Engineer: How does a nanobody cover a surface where hydrophobic side chains lie among charged ones? Burying the former is favorable, but taking water away from a charge is costly unless it finds a partner. That is the problem on this ACT domain-containing protein from Thermoplasmata.

The target sequence is: MMLQPTCHLKEVAPQMNWGVVEIVPVDASMPGILASVSSIIAKAKISIRQAIVDDFRLSKEPRLFIVTEKPLPGSMISRIRQSKGVKAVISY

The starting nanobody is: QVQLQESGGGLVQPGGSLRLSCAASGSVSSNAIMGWYRQAPGKQREPVAISLSSDNTDYAEPVKGRFTISRDNAQNKVYLQMNSLKPEDTAVYYCWLYQFSQRRASWGQGTQVTVSS

Predicted starting complex, target first:
């Protein structure tokens, strides 16, 4: 499988009861995507444990990663996916 | 590619303490997740302690209050202080690192911890 790094995080997140979302922006240099996504999560009163933004100068497909204290509901994943500037959302 | 090397394992009596060390070689981001897994004979590998950052840590329930993870980002090391050890802590302990931007996990070769009288 060519998914070993991604598969490994899939193993860790459920064992620790984390939510992990990987957000693919339409344009990684566009500001405000992290703020929009974190607002959606905060309104549900779910704490963000870590947020990591790829350096778009070092990656051909930079991502935003958000680790939350617990898994995100499917309805919230849908709202994040509908956010302006979001091309795709991968949840674990 | 980051390579990880554990040290500090050994045989200890119940109630004793050990400190595991893990040295990372290569380029490690300060926002990498670092941590420890363990695998006892005949069991699945399970997480023990994870550091999302120096002050952002999480522990598996059986080790809460007894184990402390810490990291030295300047030397690219992560540590596991194990106190009040019990026979059920007997396992091979693996250092582990995940880098989000590279989507790459790295594992050490493991160090044996045996808690027995």
């Amino acid at each position: 499988m060519m998914l070993q790094p991604t598969c490994h995080l899939k193993e860790v997140a459920p064992q620790m009861n984390w939510g992990v979302v990987e957000i693919v922006p339409v344009d990684a240099s566009m500001p405000g995507i992290l703020a929009s996504v974190s607002s959606i999560i905060a309104k549900a009163k779910i704490s963000i444990r870590q947020a990591i933004v790829d350096d778009f100068r070092l990656s051909k497909e930079p991502r935003l990663f958000i680790v939350t204290e617990k898994p995100l509901p499917g309805s919230m994943i849908s709202r994040i996916r509908q956010s302006k500037g979001v091309k795709a959302v991968i949840s674990y | 590619q980051v390579q990880l090397q554990e040290s500090g394992g050994g045989l200890v009596q119940p109630g004793g303490s050990l400190r595991l060390s893990c040295a990372a070689s290569g380029s490690v981001s300060s926002n990498a997740i670092m941590g420890w897994y363990r695998q006892a004979p005949g069991k699945q590998r399970e997480p023990v302690a994870i550091s999302l950052s120096s002050d952002n840590t999480d522990y598996a329930e059986p080790v809460k209050g007894r184990f402390t993870i810490s990291r030295d980002n300047a030397q690219n090391k992560v540590y596991l202080q194990m106190n009040s050890l019990k026979p059920e802590d007997t396992a091979v302990y693996y250092c582990w690192l995940y880098q989000f931007s590279q989507r790459r996990a790295s594992w050490g070769q493991g160090t044996q911890v045996t808690v027995s009288s």

Analyst: All the structures and outcomes here are computed predictions about the interface, not measurements. Numbering runs sequentially along each chain, without an antibody scheme. Each trial is made from, and compared with, the best design so far, which we call the reference.

Engineer: What happens with I50S in CDR2 together with W96F in CDR3?

Analyst: The pair is predicted to impair binding and is dropped. In the reference, binder I50 rests against target M16 and W18, and binder W96 against target V12. The variant has no reliable pose, so its contacts are unknown. Both mutations remove hydrophobic surface, a plausible cost, but their effects cannot be separated.

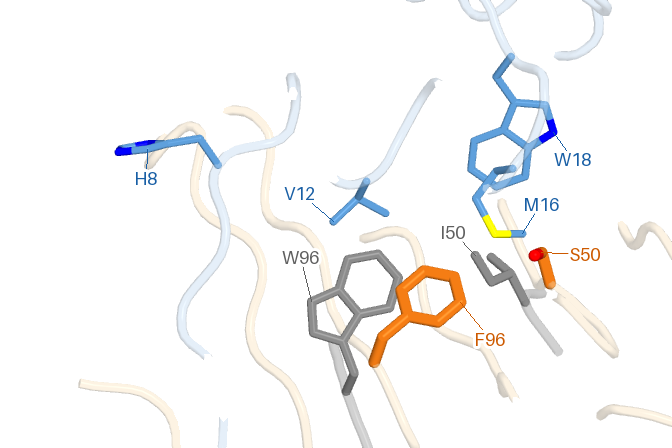
I50S and W96F are shown with target H8, V12, M16 and W18, with old side chains in gray, new ones in orange and target residues in blue. The close-ups each come from a single predicted structure, whose polar contacts are dashed; only those that persist from model to model count as bonds in the text.

Engineer: And Q102T with R104S, both in CDR3?

Analyst: Predicted binding is stronger, and this becomes the reference. Binder position 102 has no stable contact before or after, and R104 only grazes target P5, while serine there holds no lasting contact. Elsewhere, binder Y37 trades target V12 for C7, binder W96 gains a hydrogen bond to the C7 backbone, and binder F100 loses target V67. The benefit may be indirect, since the mutated residues' own contacts do not explain it.

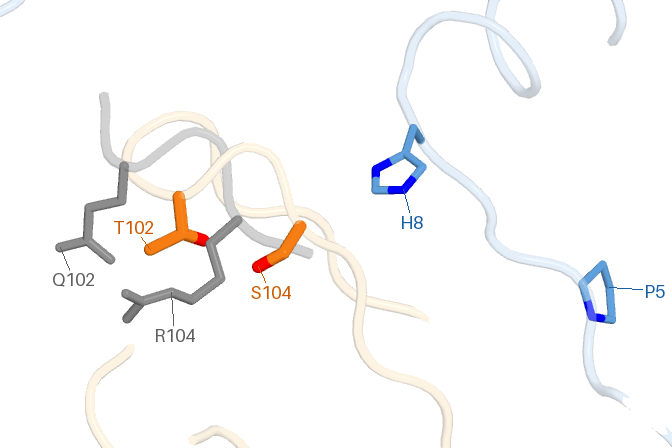
Q102T and R104S are shown with target P5 and H8.

Engineer: D58E in CDR2 keeps the charge and adds a methylene. How does it fare?

Analyst: It is predicted to impair binding severely, so aspartate stays. Binder D58 forms a salt bridge with target R49, hydrogen bonds to W18 and lies against M16 and R49. The glutamate variant cannot be placed with confidence. The likely lesson is that this spot needs a particular reach as well as a negative charge.

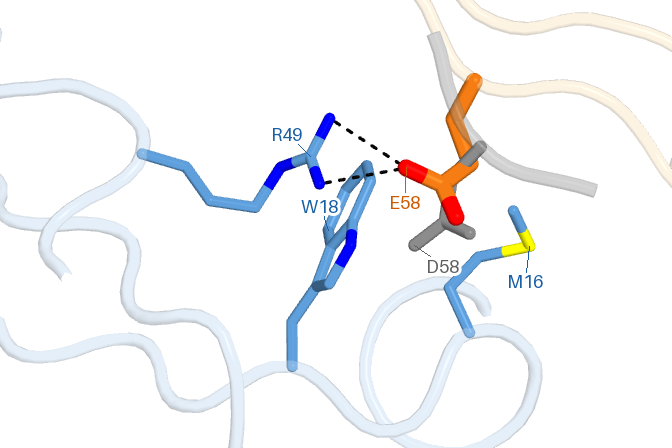
D58E is shown with target M16, W18 and R49.

Engineer: What about Y98L in CDR3?

Analyst: Predicted binding is much stronger, and Y98L joins the reference. The tyrosine lies against target H8 and L9, whereas leucine meets L9 and V12, both hydrophobic helix residues. The pose shifts, bringing binder I33 onto target W18 and binder Y37 and W96 onto target M16, although some contacts go, including binder P47 with target Q15. A compact, branched hydrocarbon may let the surrounding binder surface settle better against the helix.

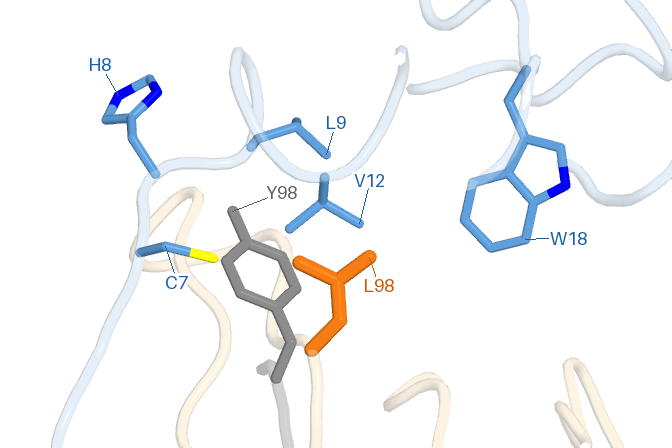
Y98L is shown with target C7, H8, L9, V12 and W18.

Engineer: What does leucine do nearby, as W96L?

Analyst: That mutation is predicted to impair binding, so tryptophan stays. Binder W96 spans target V12 and M16, while leucine contacts target H8 instead, in a different pose. The broad indole ring probably covers this part of the helix in a way a smaller side chain cannot. That fits the earlier pair containing W96F, too.

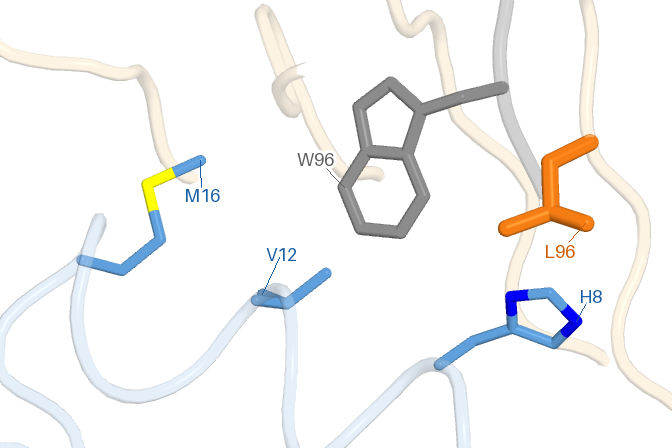
W96L is shown with target H8, V12 and M16.

Engineer: Suppose S29F in CDR1 comes with S101R in CDR3.

Analyst: Predicted binding is essentially unchanged, and neither is kept. Binder position 29 has no persistent contact as serine or phenylalanine. Binder S101 brushes target D54, but arginine forms no stable contact there, so an opposite charge nearby does not guarantee a salt bridge.

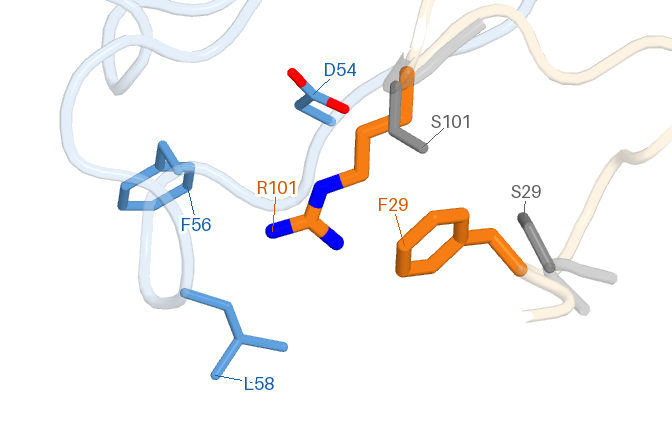
S29F and S101R are shown with target D54, F56 and L58.

Engineer: How does F100S in CDR3 turn out?

Analyst: Predicted binding is far weaker, and the reference stands. Binder F100 sits against a hydrophobic patch made of target L9 and the strand residues I52, F65 and V67. Serine only skims target P5, I52 and D54, and the nanobody adopts another pose. A small polar group presumably leaves that patch poorly covered.

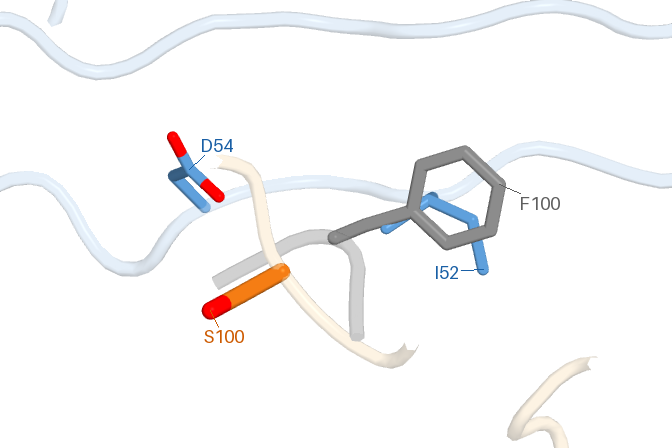
F100S is shown with target I52 and D54, with the old binder laid onto the new pose.

Engineer: What about N56T in CDR2 combined with A105V in CDR3?

Analyst: Together they are predicted to impair binding greatly, and both are discarded. Binder N56 hydrogen bonds to the backbone and side chain of target R49, which threonine hardly reaches. Binder V105 keeps alanine's backbone hydrogen bond with target C7 and adds contact with V12. Meanwhile, binder W96 loses target V12, and binder F100 and R103 lose their packing against target L9. Lost hydrogen bonds or crowding by valine could be responsible, and this trial isolates neither.

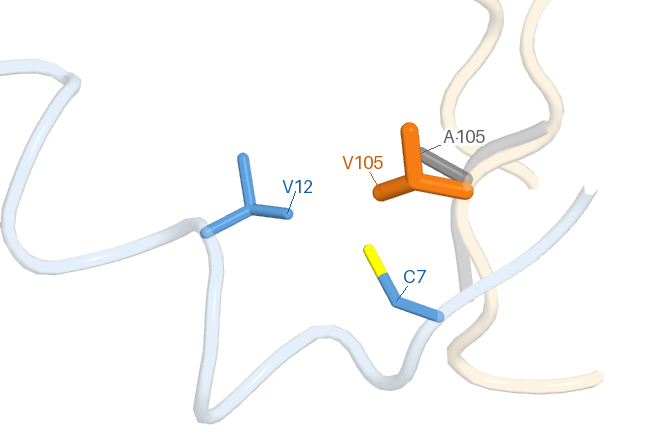
A105V is shown with target C7 and V12.

Engineer: Back at binder position 98, what does L98P do?

Analyst: It makes predicted binding much weaker, so leucine remains. The contacts with target L9 and V12 disappear, and proline makes no steady replacement. In the shifted pose, binder I33 moves from target W18 to I52, and binder Y37 leaves target M16. Being smaller than tyrosine is evidently not enough. The side chain probably has to reach the helix, and proline may also distort the binder's backbone.

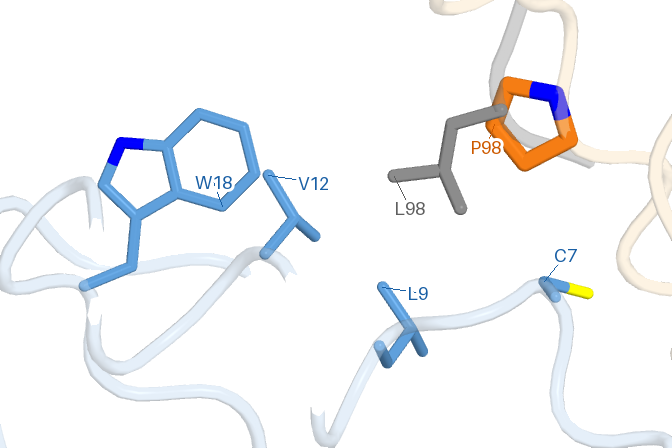
L98P is shown with target C7, L9, V12 and W18.

Engineer: And a negative charge in CDR3, through S104E?

Analyst: There is no appreciable change in predicted binding, and serine is retained. Binder S104 lightly touches target C7, H8 and L9, and glutamate is similarly loose beside T6, C7 and H8. This side chain appears peripheral to the interface.

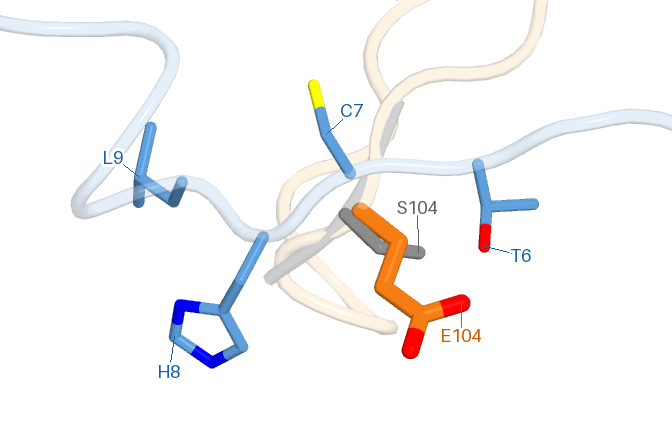
S104E is shown with target T6, C7, H8 and L9.

Engineer: F100V puts a smaller hydrophobic residue in place of the ring. What follows?

Analyst: Valine is predicted to impair binding sharply and is not kept. It still meets target I52 and F65 but misses L9 and V67. The pose shifts, binder Y37 and W96 leave target M16, and binder R103 loses its backbone hydrogen bond with target L9. Hydrophobicity without sufficient reach seems inadequate here.

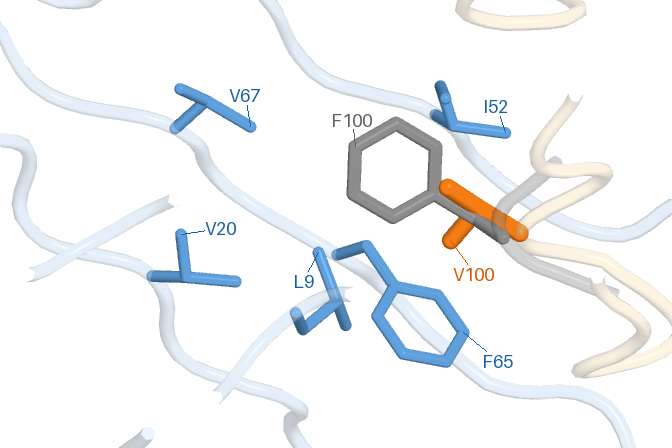
F100V is shown with target L9, V20, I52, F65 and V67.

Engineer: What if R103G and S104R move the arginine one place along CDR3?

Analyst: Predicted binding is far weaker, leaving the reference as it is. Binder R103 makes that backbone bond, lies against target L9 and F65, and forms salt bridges with E22 and D54, despite the like charge of target R63 nearby. Glycine only grazes target L3, Q4, P5 and H8, and the new arginine merely brushes H8 as the pose shifts. The relocated charge does not recover the old interactions, though the two mutations are not tested separately.

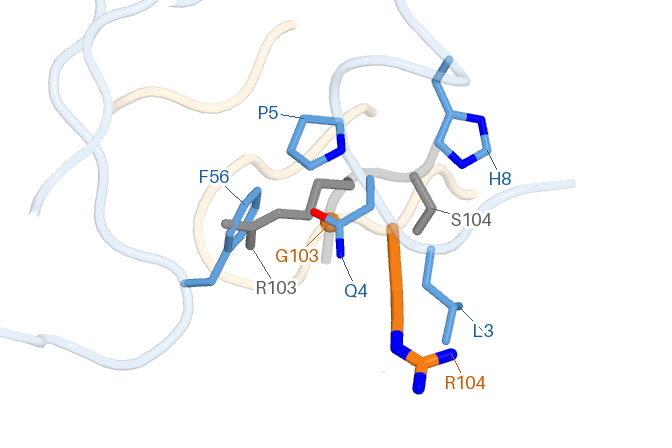
R103G and S104R are shown with target L3, Q4, P5, H8 and F56, with the old binder laid onto the new pose.

Engineer: How does F100M, with its long, flexible side chain, compare?

Analyst: Methionine is predicted to impair binding greatly, so phenylalanine stays. It keeps target L9, I52 and F65 and adds P5, but loses V67. The shifted pose gains a salt bridge between binder R45 and target E11, while binder I33, Y37 and W96 lose target W18, M16 and V12, respectively. A flexible chain may not seat the nanobody as a flat, rigid ring does.

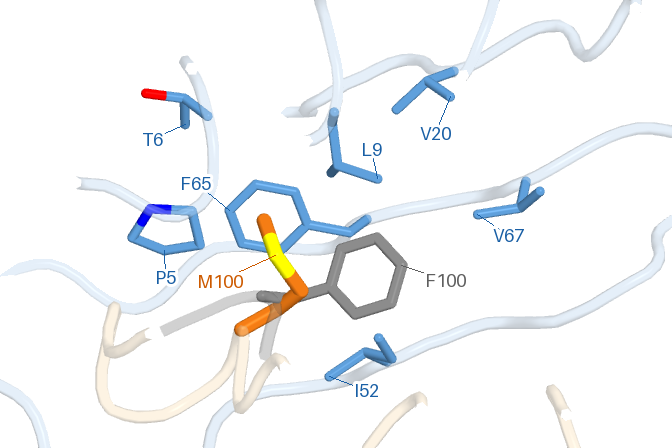
F100M is shown with target P5, L9, I52, F65 and V67.

Engineer: What is the effect of N56D in CDR2?

Analyst: It is predicted to improve binding and is carried into the reference. Asparagine's hydrogen bonds with target R49 give way to a salt bridge with the same residue. Aspartate is nearly the same size, so it probably adds charge attraction without demanding more room, joining binder D58 at that arginine.

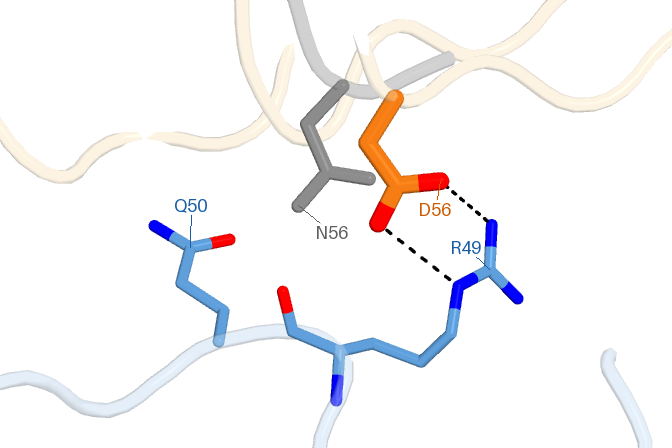
N56D is shown with target R49 and Q50.

Engineer: And R103V by itself?

Analyst: Predicted binding becomes much weaker, and arginine is retained. In the reference, binder R103 pairs with target E22, rests against L9 and F65, and bonds to the L9 backbone. No dependable pose emerges for the valine variant. Valine lacks both the length and the charge, which may explain the result and is consistent with the trial containing R103G.

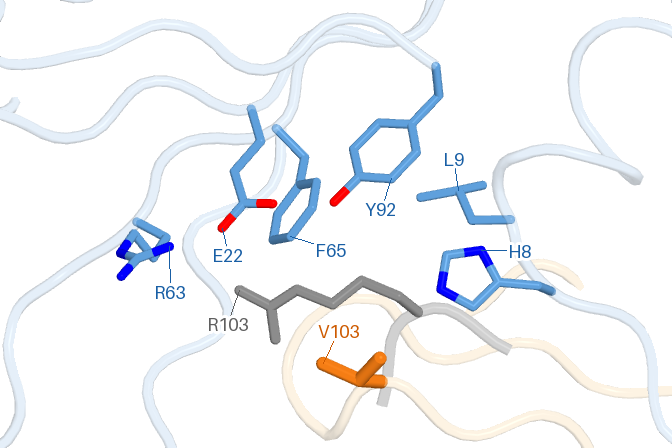
R103V is shown with target H8, L9, E22, R63, F65 and Y92, with the variant laid onto the earlier design's pose.

Engineer: F100Y adds a hydroxyl to the ring. What does that do?

Analyst: It is predicted to impair binding severely and is set aside. Tyrosine contacts and hydrogen bonds to target E22 and keeps I52 and F65, but loses L9 and V67. As the pose shifts, binder Y37 and W96 leave target M16, and binder R103 loses its backbone bond to target L9. Accommodating the hydroxyl may draw the ring off part of the hydrophobic patch, at a cost the new hydrogen bond does not repay.

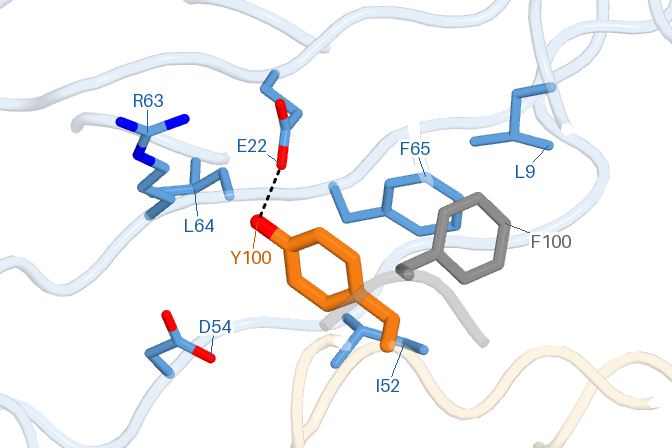
F100Y is shown with target L9, E22, I52, D54, R63 and F65.

Engineer: Which design comes out best overall?

Analyst: The one carrying N56D, Y98L, Q102T and R104S. Its predicted binding is much stronger than the starting nanobody's, and its interface is modelled with confidence.

Its sequence is: QVQLQESGGGLVQPGGSLRLSCAASGSVSSNAIMGWYRQAPGKQREPVAISLSSDDTDYAEPVKGRFTISRDNAQNKVYLQMNSLKPEDTAVYYCWLLQFSTRSASWGQGTQVTVSS

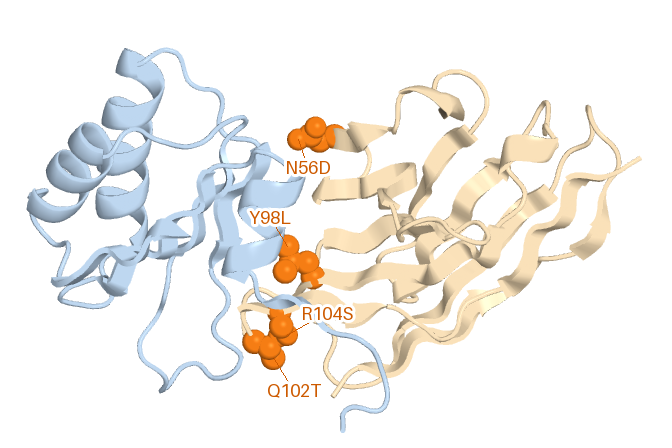
The whole final complex is shown with the target in pale blue, the binder in pale orange and the side chains that differ from the start as orange spheres.

Engineer: So what does this target want from a binder?

Analyst: The predictions favor closely fitted hydrophobic side chains with paired charges beside them. Binder position 100 prefers phenylalanine against target L9, I52, F65 and V67. On the target's helix, leucine suits binder position 98 beside L9, and tryptophan suits position 96 across V12 and M16. Binder I33, Y37, P47, I50 and L52 extend the cover over the patch formed by target M16 and W18.

For charge, they favor aspartates at binder positions 56 and 58 facing target R49, and arginine at 103 reaching target E22. Binder R103, A105 and W107 also form backbone hydrogen bonds with target L9, C7 and P5, respectively. Binder T102 and S104 are favored as a pair, though their own contacts do not show why.

The predictions argue against shrinking binder position 96, placing proline at 98, lengthening the acid at 58 or removing the arginine at 103. At 100, they disfavor smaller, more flexible or more polar replacements, even one that gains a hydrogen bond.